# Side-chain substitutions in a minibinder against cytochrome c556

The target is cytochrome c556 from Shewanella.

Target sequence: MRFKMLVLATIASSVLATAQAGEFKKPEDAIHYRQAVFEVLGHNFADIGAMVKGKKPFDKTAVVYRAENIAVLAKLPLEGFIDGTETGHTEARATLWKNKADFESKLSDMQQNTLKLLSAAKSGDESQVKQAFAMTAKSCKACHDVYKKD

Starting binder sequence: DADEVLDAAFQILFEVAAAHGLDELETELIDFLVDHGGDEKRDFAFAREVFSRLLAVVAENGDDSELAQRLRERYEEFKRVQAQQ

In silico complex, binder last:
């Protein structure tokens, strides 16, 4: 009786400890993840855009806050572009999966531009923020024009 | 390559526009890149137009700074690469 209980408890404990973090359970979860990241990124980027275009006062502290968020968020979407998410409720074109190296290059360009935007924000130079914002927007558009559905 | 030359071009165009206090031209640069940027032919055509305008401003102001010299040098490289498109 004592030996059987000890063996069962050990096996049950080992099996229960195998939960994996970070994997998407379903393709729809990966699609939702990347869409949610881009939505939050877009909100932060639009707020900098409003300040840069004079729709609201330029505030260095606010720009730094938004640029920090954007730099972190820009790294997240790639893990959501797993195989098997070419179809379903996605705005991504299927050609993305046939051109992964080009897609990743464009995503890397956008990520590098978000780091330049953060550096410009921390400098407090409004003209440098305008430049880095515009170059970031250009890299976003370059990727969308190729890989985002109309 | 073409992307590096375009990026260097837009960088110097913003720097010179800012140095000469050309707020409306900075707005034109931002609006173009947001709305139309990322198409190589359009980017070259627009950047060429802004180069011409800034070179005229630099000449009219008698600007012989190192920034003005960098603008001229970038424009020569830009023209070489554009001619290959």
């Amino acid at each position: 009786m004592r030996f059987k209980m000890l063996v069962l408890a050990t096996i049950a404990s080992s099996v229960l400890a195998t939960a994996q973090a970070g994997e998407f359970k379903k393709p729809e979860d990966a699609i939702h993840y990347r869409q949610a990241v881009f939505e939050v990124l877009g909100h932060n980027f639009a707020d900098i855009g409003a300040m840069v275009k004079g729709k609201k006062p330029f505030d260095k502290t606010a720009v730094v806050y938004r640029a920090e968020n954007i730099a972190v968020l820009a790294k997240l979407p790639l893990e959501g572009f797993i195989d098997g998410t070419e179809t379903g409720h996605t705005e991504a074109r299927a050609t993305l999966w046939k051109n992964k190296a080009d897609f990743e290059s464009k995503l890397s360009d956008m990520q590098q531009n978000t780091l330049k935007l953060l550096s410009a924000a921390k400098s407090g130079d409004e003209s440098q923020v305008k430049q880095a914002f515009a170059m970031t927007a250009k890299s976003c558009k370059a990727c969308h024009d190729v890989y985002k559905k109309d | 390559d073409a992307d590096e030359v375009l990026d260097a071009a837009f960088q110097i165009l913003f720097e010179v526009a800012a140095a000469h206090g050309l707020d409306e031209l900075e707005t034109e640069l931002i609006d173009f890149l947001v709305d139309h940027g990322g198409d190589e032919k359009r980017d070259f055509a627009f950047a060429r137009e802004v180069f011409s305008r800034l070179l005229a401003v630099v000449a009219e102001n008698g600007d012989d700074s190192e920034l003005a010299q960098r603008l001229r040098e970038r424009y020569e490289e830009f023209k070489r690469v554009q001619a290959q498109q």

None of these binders has been made or assayed, so every structure and binding effect here is a prediction.

## Variant 1

We begin with Q11->P, E26->R and Q82->E in the binder. Q11 rests against target Q131, E26 hydrogen-bonds to target S127 and pairs with K130, and Q82 has no lasting contact.

Predicted affinity falls sharply from that of the starting design, our first baseline, and no reliable bound arrangement emerges. Proline probably disrupts helix 1, and arginine would face a like charge in target K130; either could suffice.

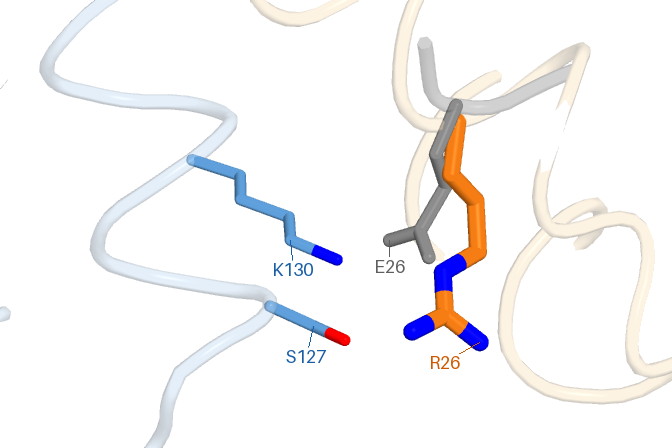
E26->R laid onto the baseline pose near target S127 and K130, with the old side chain gray, the new one orange and target residues blue. In every panel, a dashed line is a polar contact in that particular model; the discussion ignores those that don't recur across predictions.

## Variant 2

Next come E26->N, I30->F and G37->Q. E26 engages target S127 and K130, I30 lies against K130 and F133, and loop residue G37 grazes K138, K141 and D145.

The calculation strongly disfavors the set. F30 spreads onto target V52, K53 and A134 as well, but N26 holds nothing steadily and binder Q11 leaves target Q131. Broader packing apparently cannot offset the lost contacts.

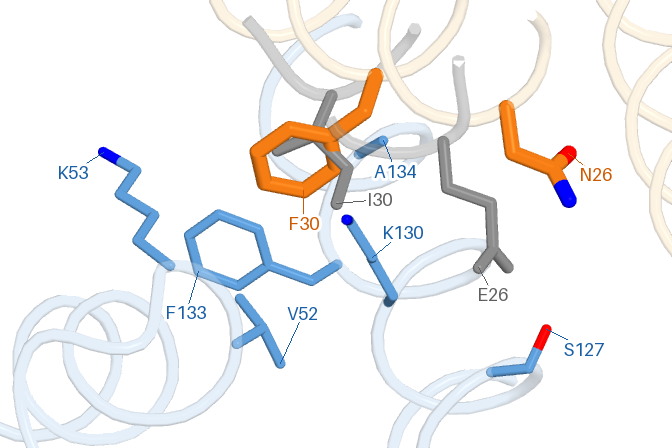
I30->F and E26->N with target V52, K53, S127, K130, F133 and A134.

## Variant 3

G38->D alone replaces a loop glycine that brushes target K138 and A142.

The modelled interaction gets weaker. D38 forms a salt bridge with target K141 but sits close to the target's acidic D145. Target K138 gains a backbone hydrogen bond with binder G37 and loses its bridge to binder D7. Repulsion and loop rearrangement may outweigh the new ion pair.

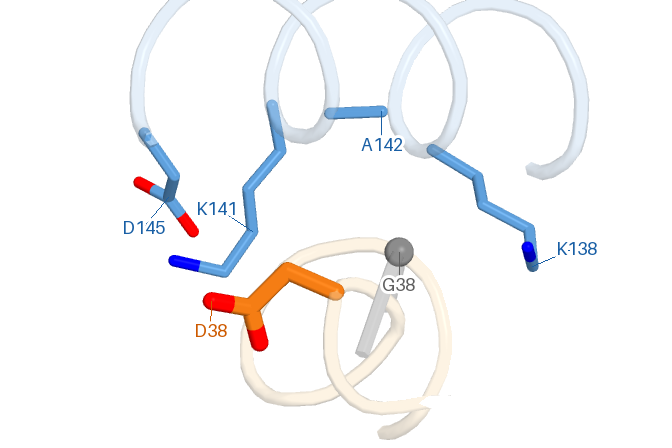
G38->D beside target K138, K141, A142 and D145.

## Variant 4

F14->V is paired with D35->E. The F14 ring covers target Q131 and A134, while D35 only just reaches target K141.

This variant comes out far behind in the prediction, with no dependable placement on the target. I suspect the valine, which is smaller than phenylalanine and less suited to a helix, though the two substitutions are not separated.

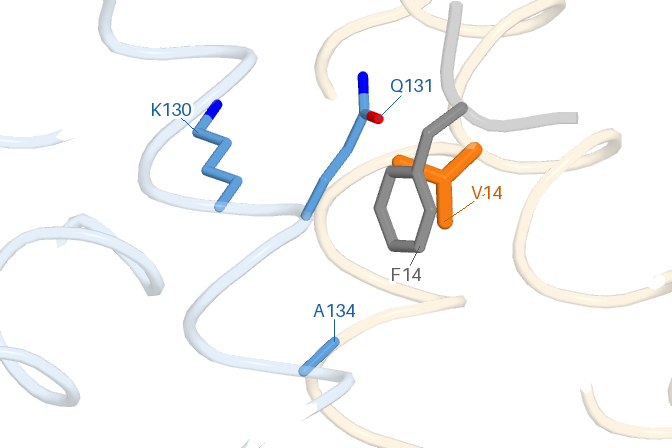
F14->V near target K130, Q131 and A134.

## Variant 5

D7->H, F14->I and I30->A alter both contact helices. D7 touches target M135 and pairs with K138, F14 meets Q131 and A134, and I30 meets K130 and F133.

The trio is predicted to impair binding severely, and the complex is too uncertain to read. Removing a negative charge while shrinking two hydrophobic side chains plausibly leaves too little grip.

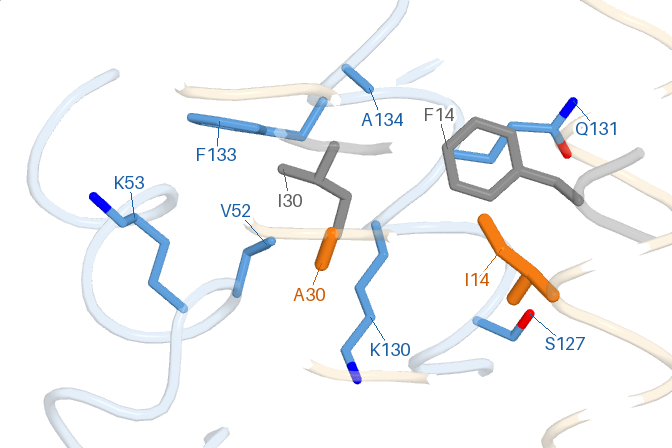
I30->A and F14->I among target V52, K53, S127, K130, Q131, F133 and A134.

## Variant 6

Here the substitutions are Q11->L, I30->L and G38->W. Q11 contacts target Q131, I30 sits on K130 and F133, and G38 skims K138 and A142.

Predicted affinity decreases greatly, and the binder finds no convincing position. Tryptophan in place of a loop glycine is the most drastic change, but either leucine could contribute.

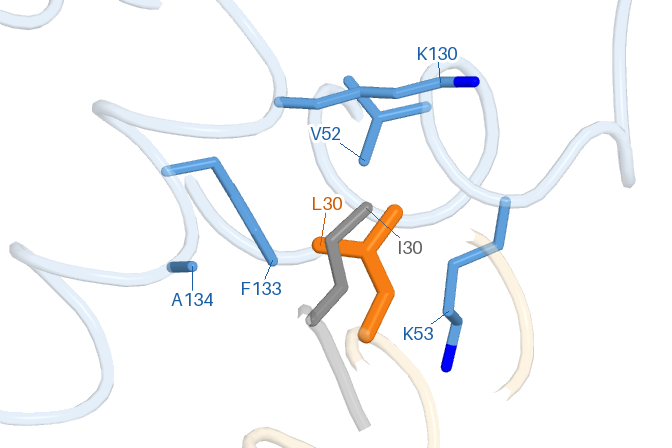
I30->L with target V52, K53, K130, F133 and A134.

## Variant 7

This variant combines F10->E, E26->Q and L33->A. F10 leans on target M135, E26 bonds to S127 and K130, and L33 lies across A134 and K138.

The modelled interaction gets much weaker. E10 pairs with target K138, which releases binder D43, and binder I30 reaches target V52. However, Q26 merely rests against target K130, and A33 hardly reaches its former partners. Lost packing and lost polar bonds probably both count.

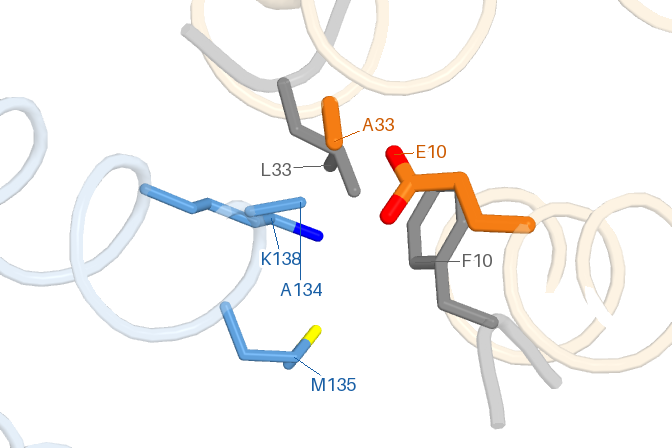
L33->A and F10->E facing target A134, M135 and K138.

## Variant 8

Now take D7->N, E15->D and V34->E. D7 contacts target M135 and K138, E15 has no stable partner, and V34 sits against target A137.

Predicted affinity increases, and all three enter the baseline. N7 stays on target M135 and hydrogen-bonds to K138, while D15 hydrogen-bonds to target Q131. E34 lies along target F133 and A137 and forms a salt bridge with K53, which binder I30 now touches too. Glutamate seems well suited to crossing a nonpolar patch toward a lysine, but the credit belongs to the set.

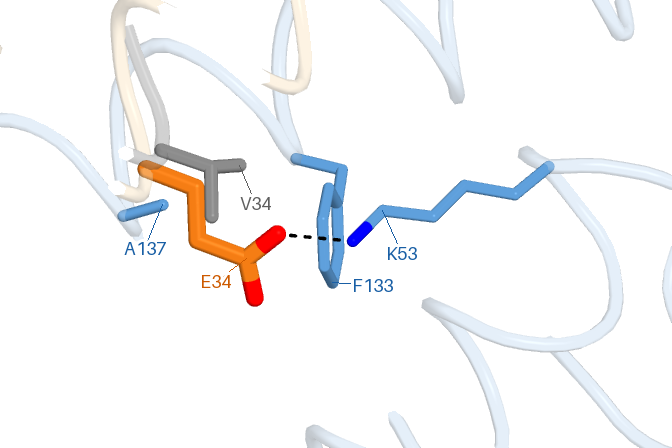
V34->E with target K53, F133 and A137.

## Variant 9

D15->Q, H36->W and G37->E go onto this baseline. D15 bonds to target Q131, H36 grazes K141, and G37 lies lightly against K138, K141 and D145.

The combination is disfavored by the calculation. W36 gains packing against target K138 and a backbone hydrogen bond with K141. Meanwhile Q15 lets go of target Q131, and binder I30 and D43 lose target K53 and K138, respectively. Added bulk around the loop may shift the binder.

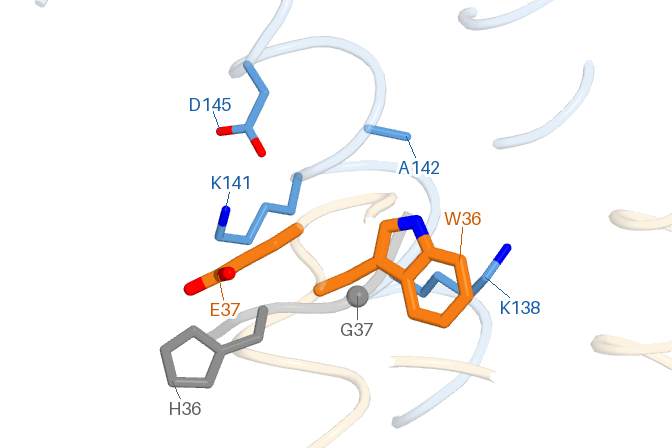
H36->W and G37->E near target K138, K141, A142 and D145.

## Variant 10

D1->S and D23->S remove two peripheral carboxylates. D1 makes no persistent contact, and D23 just brushes target K130.

The pair comes out ahead in the prediction and is carried forward. Neither serine holds the target, so contacts do not explain the gain. Less repulsion within this very acidic binder is one possibility.

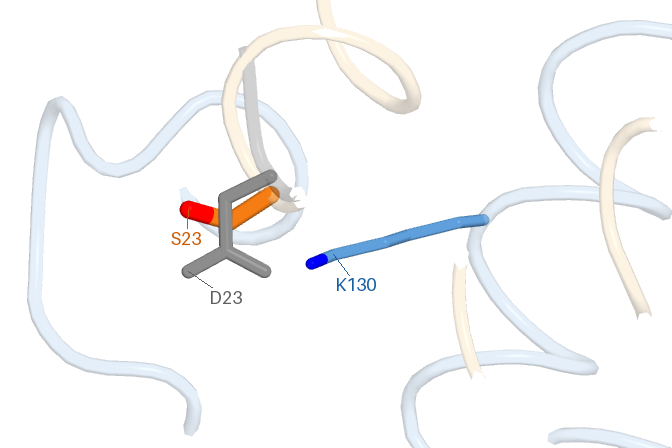
D23->S beside target K130.

## Variant 11

The next set is A18->G, D31->S and D35->R. In the baseline, D31 forms a salt bridge with target K53, while A18 and D35 only graze target S127 and K141, respectively.

Binding is predicted to suffer. S31 loses the bridge, and the other two positions stay marginal. The missing ion pair is a likely cause, and glycine may also loosen helix 1.

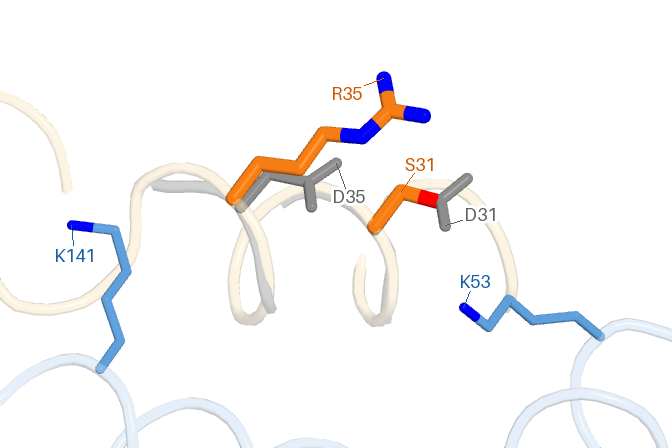
D31->S and D35->R with target K53 and K141.

## Variant 12

D43->Q, on its own, replaces a helix 3 aspartate that pairs with target K138.

The modelled interaction gets stronger, so Q43 joins the baseline. The glutamine scarcely contacts target K138, which now forms a salt bridge with binder D3. The lysine may be better served by this partner on helix 1.

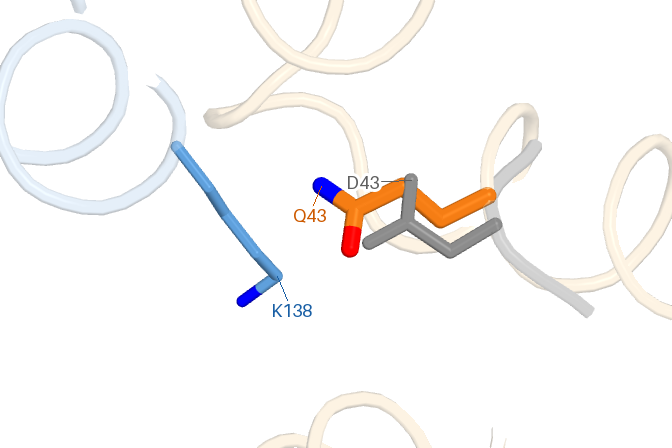
D43->Q next to target K138.

## Variant 13

Q11->N comes with L13->F and A45->P. Of the original residues, only Q11 has a steady partner, target Q131.

Predicted affinity drops steeply. The shorter N11 only skims target Q131 and M135, although binder F10 settles against M135. F13 and P45 make no lasting target contact, so some damage may be internal, particularly from proline in helix 3.

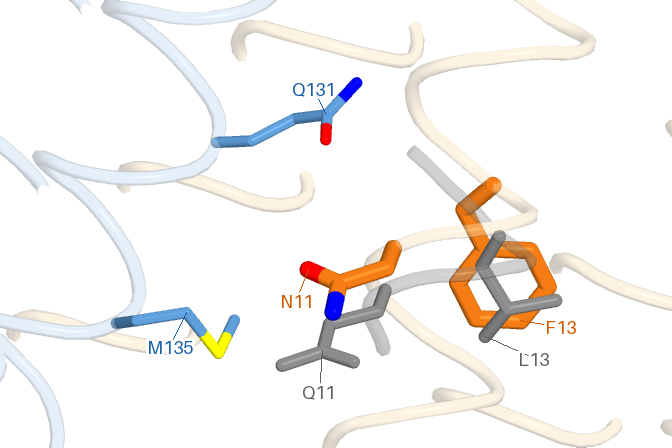
Q11->N and L13->F with target Q131 and M135.

## Variant 14

Consider F10->W, F14->I and E34->L. F10 now only brushes target M135, F14 covers K130, Q131 and A134, and E34 pairs with K53 while touching A137.

The variant falls behind in the prediction. W10 reaches target K138, but I14 retains only Q131 and L34 only A137. Binder Q11 gains target M135, and binder I30 loses target V52. Reduced coverage at position 14 and the lost salt bridge are the likeliest costs.

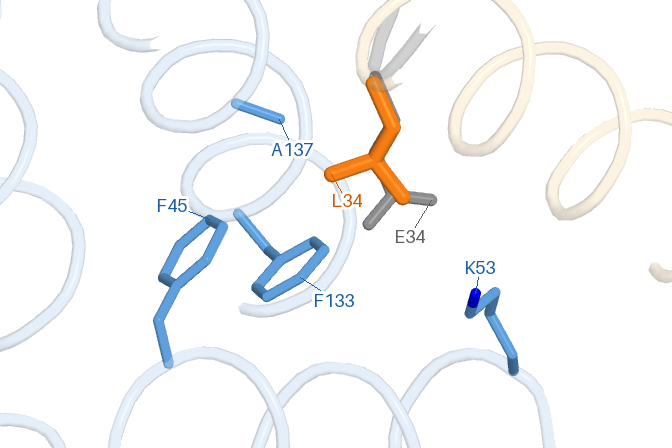
E34->L among target F45, K53, F133 and A137.

## Variant 15

Q11->I, E26->V and L33->Q are made together. Q11 meets target Q131, E26 holds S127 and K130, and L33 spans A134 and K138.

The calculation heavily disfavors them. I11 and Q33 keep those neighbors, with I11 adding a backbone hydrogen bond, but V26 offers target K130 only packing. Binder F14 and E34 also slip off target K130 and A137, respectively. Polarity seems misplaced twice, with valine facing a charge and an amide facing nonpolar surface.

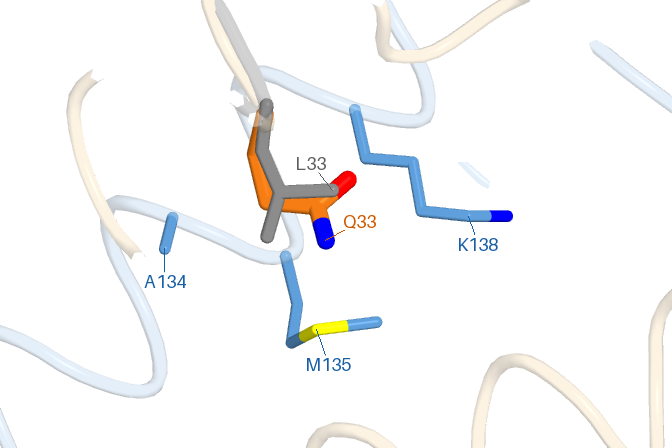
L33->Q against target A134, M135 and K138.

## Variant 16

G38->M is a single substitution at the loop glycine, which now lightly contacts target K141, A142 and D145.

The modelled interaction becomes far weaker. M38 nestles against target A142, D145 and V146, and binder Q43 hydrogen-bonds to target K138, but binder L33 loses target A134. Since aspartate and tryptophan here also appear in disfavored variants, the loop may need glycine's small size or backbone freedom.

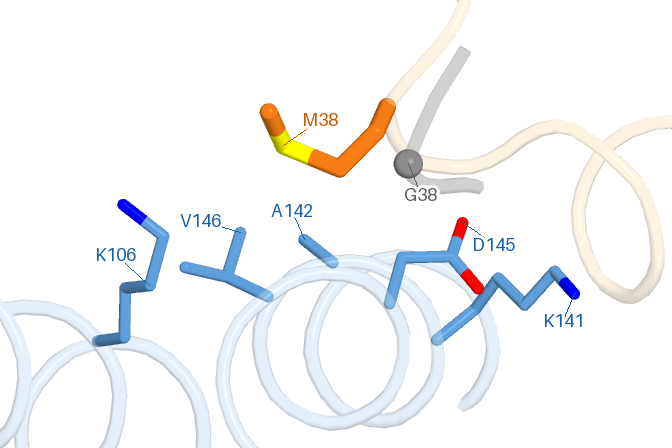
G38->M with target K106, K141, A142, D145 and V146.

## The best design and what the target favors

Variant 12 is the best overall, far ahead of the start in predicted binding, and its interface is modelled with confidence. It carries D1->S, D7->N, E15->D, D23->S, V34->E and D43->Q.

Final binder sequence: SADEVLNAAFQILFDVAAAHGLSELETELIDFLEDHGGDEKRQFAFAREVFSRLLAVVAENGDDSELAQRLRERYEEFKRVQAQQ

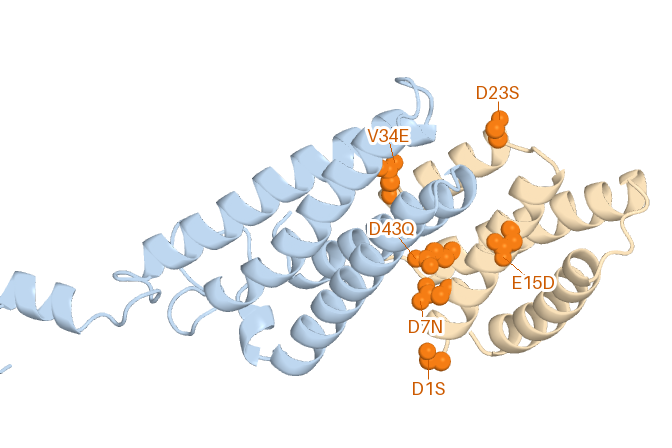
The final complex, with the target pale blue, the binder pale orange and side chains that differ from the start as orange spheres.

The predictions favor a hydrophobic center on binder helices 1 and 2. Aromatic F14 covers target K130, Q131 and A134; I30 fits against target V52, K53, K130 and F133; and L33 spans target A134 and K138.

Around that center, they favor binder carboxylates facing target lysines: E26 at K130, D31 and E34 at K53, and D3 at K138. Polar binder residues complete the surface, with N7 at target M135 and K138, and Q11 and D15 at target Q131. Placement appears to matter more than total charge, since neutral Q43 and the S1 and S23 pair are preferred to aspartates.

The calculations argue against replacing binder G38, putting proline in helices, shrinking the central hydrophobic side chains, or removing the acids that meet target K53 and K130. Only positions 38 and 43 are varied alone, so the other preferences are inferred from combined substitutions.